The target was an immunoglobulin-like domain of human neuronal cell adhesion molecule. Its site combined a strand available for backbone pairing, an adjoining hydrophobic patch and several glutamates.

Target sequence: PTITQQSPKDYIIDPRENIVIQCEAKGKPPPSFSWTRNGTHFDIDKDPLVTMKPGTGTLIINIMSEGKAETYEGVYQCTARNERGAAVS

The starting design was an 89-residue minibinder: STTVFINIRDEDANLDLSPEELRGMSDDELFRFFMRAVEGSPRGRRRARALRSADRIIFVLKSRNRALLRRLRRVLRKLPRRYALRIIQ

Structure prediction before any mutation:
Amino acid sequence: PTITQQSPKDYIIDPRENIVIQCEAKGKPPPSFSWTRNGTHFDIDKDPLVTMKPGTGTLIINIMSEGKAETYEGVYQCTARNERGAAVS
Amino acid sequence: STTVFINIRDEDANLDLSPEELRGMSDDELFRFFMRAVEGSPRGRRRARALRSADRIIFVLKSRNRALLRRLRRVLRKLPRRYALRIIQ
């Protein structure tokens, strides 16, 4: 699969809104997505403040409270995988 | 490709510029000042390494210096699409 979209450069975030880390990929069959943060598996399912946009790997991180943004600092890498291969964003 | 998420607050970096000092800086000078502040913080070496290697960079910035924030939003929007700025209150 091929990564087709990454972090948006031209949107404006309300201070009380989410941080978006884009990852989209095309493939047949449609790929699944996983993330690492600082080289370690980033478990989306166990963090209520993080959502992956349906059909993509795009992360939406809710940093509305003070101190939350620091928790999510790091280097993020997206992998899109289907039965035919993988792409690392 | 990778996205780095960097959280910056007034206490993490010296962002104390007066409106007079800001008016005296070109866009390039302001960008260099901002990058020096990011890299000069307590985690500066780790941040510098990530900034050099990442394909996309999201700065999440909390600062009381409103004039600086307004100017930075304009400056970063003009740069290559590698950079994004998110401002939180």

The binder's first strand paired with the target, T3 and F5 making backbone hydrogen bonds to target Y76 and G74. Binder R9 and R47 formed salt bridges with target E70 and E73, respectively. All structures and binding effects described here came from computation rather than experiment.

The first candidate, F5→I/N7→F, was predicted to bind much more tightly than the starting design. Binder I5 kept the backbone bond and the contacts with target I19, E73 and Y76, but exchanged A69 and Y72 for I21. Binder F7 retained the asparagine's contacts and added target E66. The branched isoleucine may have fitted the hydrophobic patch better than a ring, although this pair could not separate the two effects. Both mutations were carried forward.

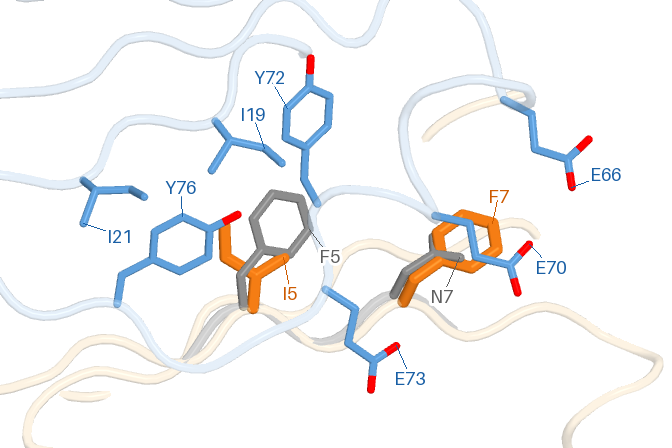
F5→I/N7→F, with old side chains in gray, new ones in orange, and target I19, I21, E66, E70, Y72, E73 and Y76 in blue. These views use one predicted model apiece and draw its polar contacts as dashes; only those that persist from model to model count as bonds in the text.

With I8→L/E39→R/R47→Y, predicted affinity increased slightly. Binder position 47, on the third helix, traded its salt bridge for tyrosine packing against target E73, G74 and V75. Binder R46 picked up a bridge to target E73, possibly compensating. Positions 8 and 39 made no lasting target contact before or after. This became the best design so far.

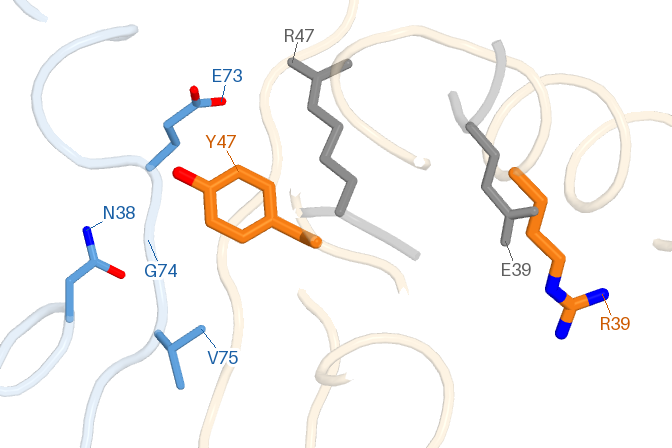
R47→Y and E39→R, shown with target N38, E73, G74 and V75.

I6→L/N14→G/I57→V was predicted to be neutral and was not kept. Leucine at binder position 6 only grazed target E73, as isoleucine had, while positions 14 and 57 stayed out of contact. The salt bridge from binder R9 to target E70 disappeared, suggesting that it was dispensable.

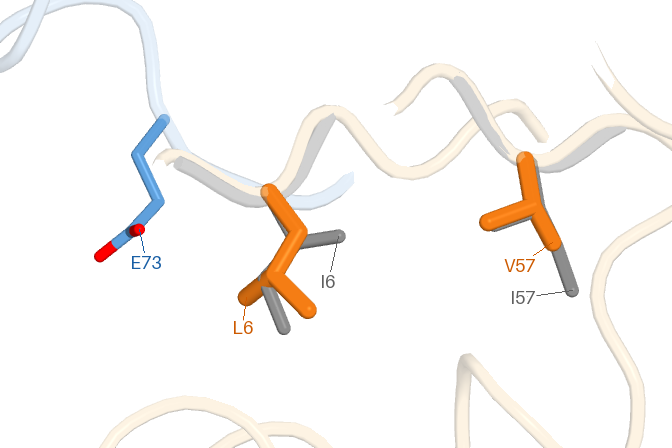
I6→L and I57→V, shown with target E73.

Predicted affinity was far lower for I5→F/F7→R/Y47→R, which was rejected. Binder F5 again touched target Y72 instead of I21. R7 kept its position's contacts with target A69, E70 and E73 but formed no salt bridge despite the nearby acids. R47 regained its bridge to target E73 as binder R46 lost its own. A poorer fit at position 5 was a plausible cause, but either arginine could have contributed.

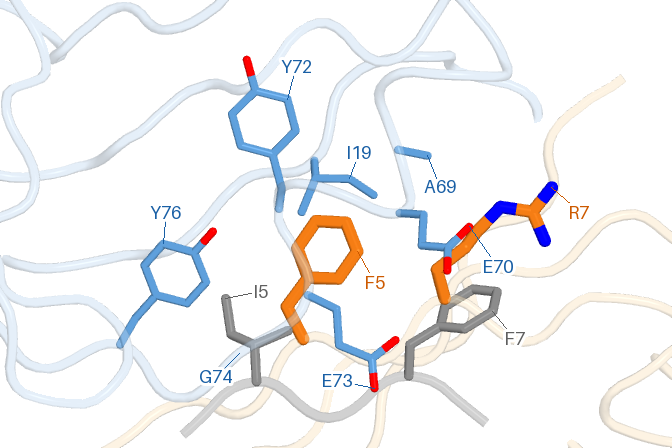
I5→F and F7→R among target I19, A69, E70, Y72, E73, G74 and Y76.

S1→G/T3→I/R43→N left predicted affinity about the same and was set aside. Binder G1 preserved backbone bonding to target S89. The larger I3 reached target W35 as well as I21, although binder I5 lost its own contact with I21. On the third helix, N43 replaced salt bridges to target E70 and E73 with a hydrogen bond to E73. These gains and losses may have balanced.

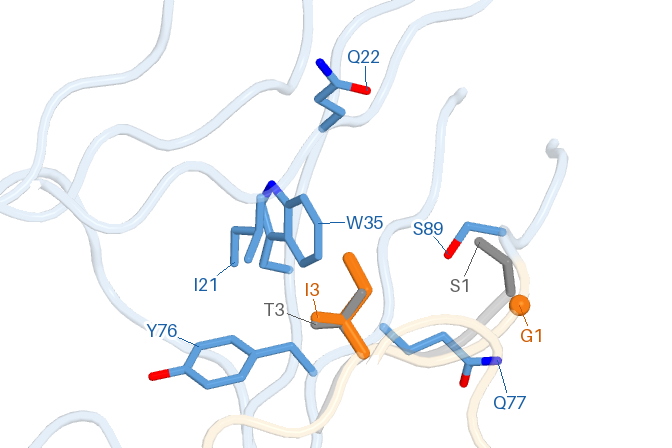
T3→I and S1→G, shown with target I21, Q22, W35, Y76, Q77 and S89.

The candidate Y47→R/R73→K was predicted to be tolerated, with no gain, so the best design so far stood. Binder R47 swapped the tyrosine's packing for a salt bridge to target E73, and binder K73, on the fourth helix, lost the bridge to target E17. Neither lost interaction appeared essential. By inference, the large penalty of I5→F/F7→R/Y47→R came mainly from its strand mutations.

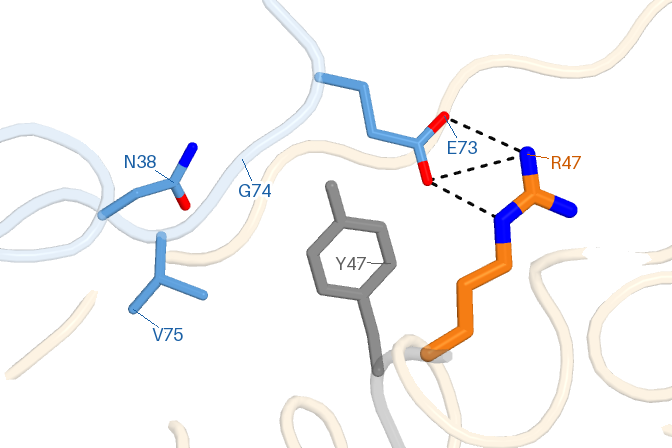
Y47→R beside target N38, E73, G74 and V75.

F7→Y/Y47→R also made little difference to predicted affinity and was not adopted. Binder Y7 lay against target A69 and E70 and kept the backbone hydrogen bond to E73, so its hydroxyl added no evident interaction. Binder R47 once more took over from R46 as a salt-bridge partner of target E73.

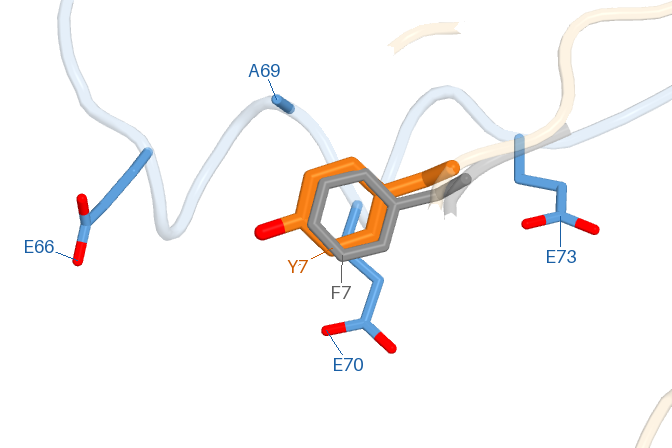
F7→Y beside target E66, A69, E70 and E73.

For S1→G/F7→A/Y47→L, the predicted effect was neutral, and none of the mutations was retained. Even alanine at binder position 7 maintained the contacts with target A69 and E70 and the backbone bond to E73. Binder L47 touched only target E73, and G1 still bonded to target S89. The ring at position 7 thus seemed unnecessary, which pointed to I5 as the likelier source of the first candidate's gain.

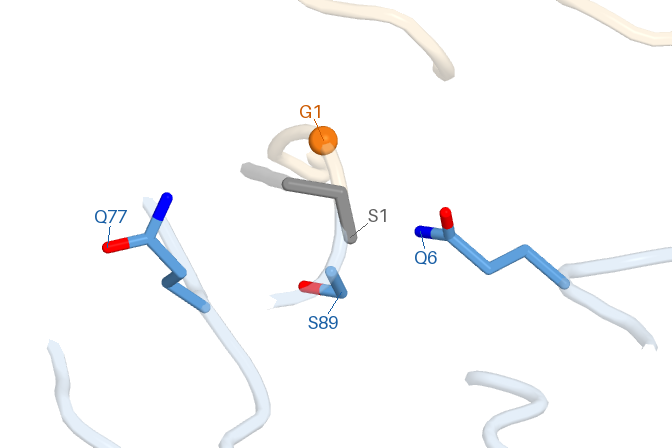
S1→G, shown with target Q6, Q77 and S89.

S1→G/T3→I, this time with R43 intact, was predicted to bind about as tightly as the best design so far and was not kept. Binder G1 held its backbone bonds, and I3 again reached target W35 while I5 lost target I21. Positions 3 and 5 lay on the same face of the strand, so enlarging one may simply have redistributed their packing.

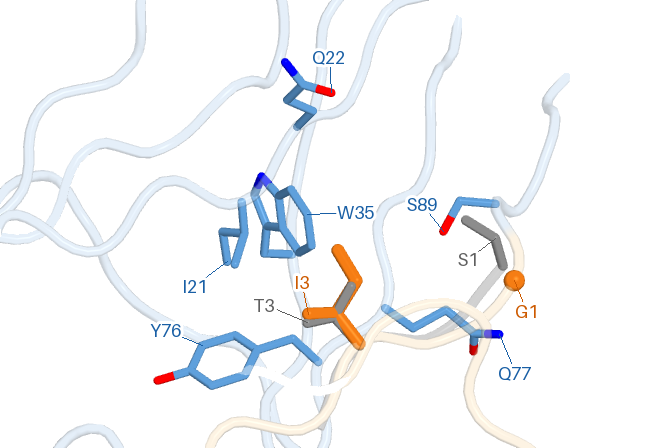
T3→I/S1→G with target I21, Q22, W35, Y76, Q77 and S89.

V4→L/D12→E/R77→E was predicted to be slightly beneficial and became the best design so far. Binder L4 only brushed target G74 and V75, whereas valine had rested against V75, and binder positions 12 and 77 had no stable contact in either form. Binder T2 gained target V75 and F7 gained packing against target E73, but some contacts with target I19 and I21 were lost. The contacts did not clearly explain the gain.

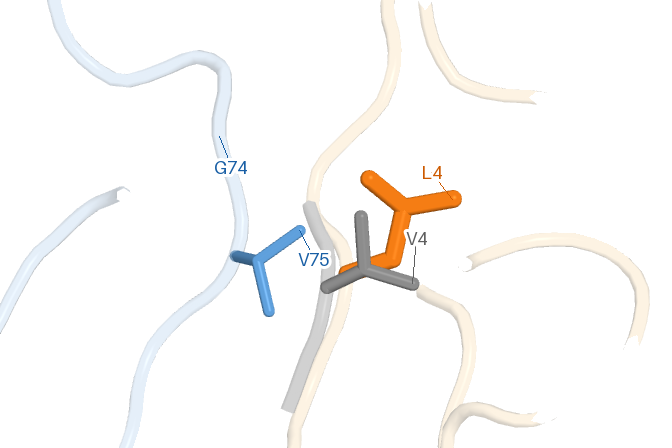
V4→L beside target G74 and V75.

Predicted affinity decreased with S1→H/T2→L/Y47→R, and the candidate was dropped. Binder H1 stayed on target S89, L2 stayed on target V75 and Q77, and R47 made its usual salt bridge. However, the binder shifted on the target, and its E12 came close to the like-charged target E70. Because R47 had been tolerated earlier, the N-terminal mutations or this repulsion were plausible causes, though neither was isolated.

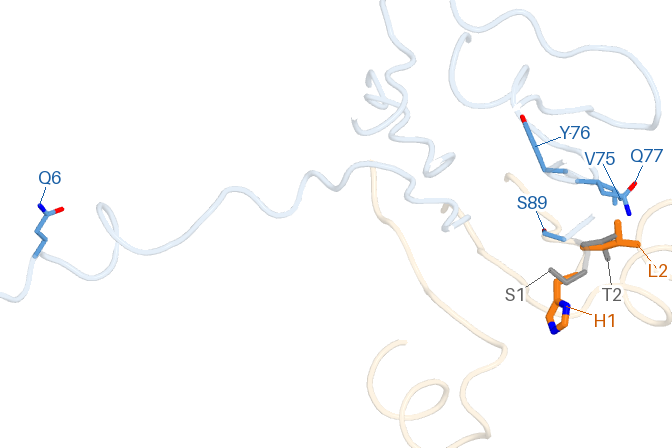
S1→H and T2→L, shown with target Q6, V75, Y76, Q77 and S89.

The candidate I6→E/D16→N was predicted to bind more weakly and was discarded. Binder E6 made only glancing contact with target E73, like the isoleucine before it, but neighboring F7 lost both its backbone bond and its packing with that residue. Loop position 16 remained out of contact. An added carboxylate near the target's acidic patch may have disturbed this end of the paired strand.

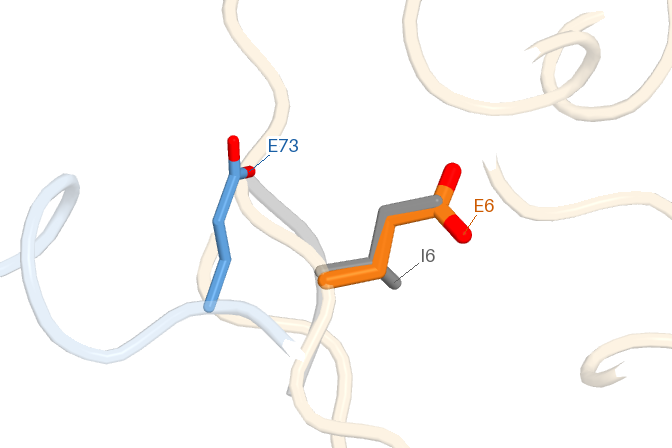
I6→E beside target E73.

With T3→V/E77→M/R82→S, predicted affinity was essentially unchanged, and the mutations were not carried forward. Binder V3, similar in shape to threonine, kept the contact with target I21 and the backbone bond to Y76. Binder M77 reached target Y11, and S82 hydrogen-bonded to the backbone of target D10. These peripheral additions came alongside lost packing at the binder's N terminus and brought no net benefit.

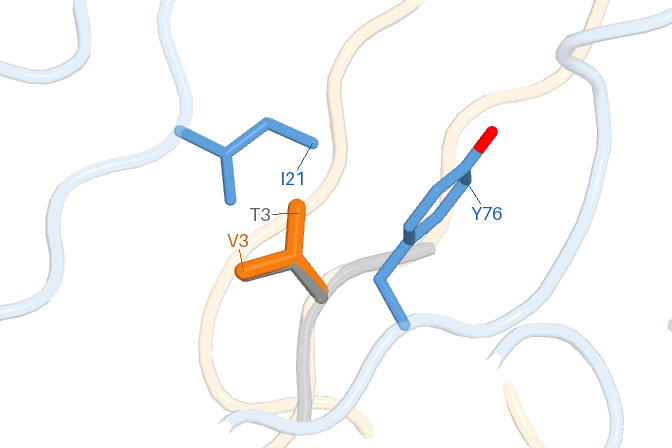
T3→V beside target I21 and Y76.

S1→E/F7→R/R73→F was predicted to be strongly deleterious and was rejected. Beforehand, binder S1 had bonded to target S89, F7 had covered target A69, E70 and E73, and R73 had paired with target E17. The mutated binder could not be placed reliably, so there were no new contacts to interpret. Arginine at position 7 had now appeared in two large losses, although never alone.

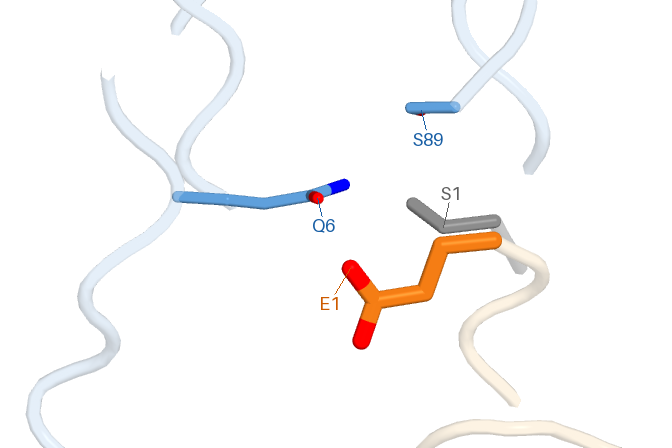
S1→E, shown with target Q6 and S89.

Predicted affinity decreased sharply for I5→S/Y47→A, which was not retained. Binder I5 had sat against target I19, E73 and Y76, and Y47 against target E73, G74 and V75, but the new complex was too uncertain to assign contacts. Since position 47 had accepted arginine and leucine, the likelier cause was a small polar serine facing the hydrophobic patch. A contribution from the alanine could not be excluded.

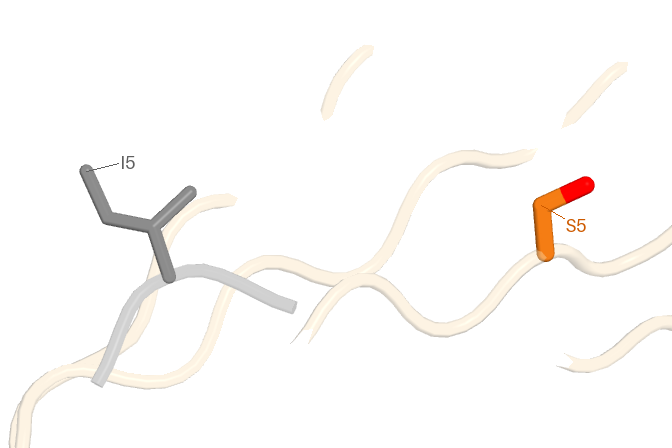
I5→S, with the previous binder superimposed on the new pose.

The best design overall came from the V4→L/D12→E/R77→E candidate and was predicted to bind much more tightly than the start. In full, it carried V4→L/F5→I/N7→F/I8→L/D12→E/E39→R/R47→Y/R77→E.

Final sequence: STTLIIFLRDEEANLDLSPEELRGMSDDELFRFFMRAVRGSPRGRRYARALRSADRIIFVLKSRNRALLRRLRRVLEKLPRRYALRIIQ

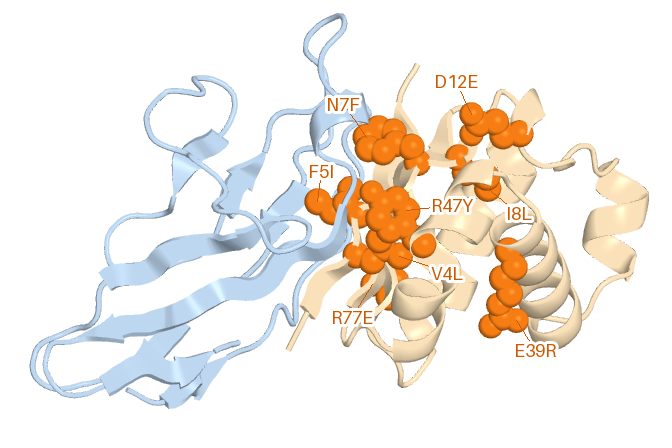
The whole final complex, with the target in pale blue, the binder in pale orange and side chains that differ from the start as orange spheres.

The predictions favored a binder strand whose backbone bonded to target Y76, G74 and E73 through positions 3, 5 and 7. The strongest inferred side-chain preference was for isoleucine at position 5, against target I19 and Y76. Position 3 accepted the β-branched threonine, valine or isoleucine beside target I21, and position 7 accepted phenylalanine, tyrosine or alanine over target A69 and E70. Around this strand, binder R9, R43 and R73 met target glutamates, although each could lose its bridges without evident cost. Binder Y47 covered target E73 to V75, with arginine or leucine also tolerated there.

The predictions argued against phenylalanine or serine at binder position 5, arginine at 7 and glutamate at 6, and more tentatively against larger residues at positions 1 and 2. Each of these cautions rested on candidates with several mutations. Extra contacts at the rim of the site did not reliably raise predicted affinity.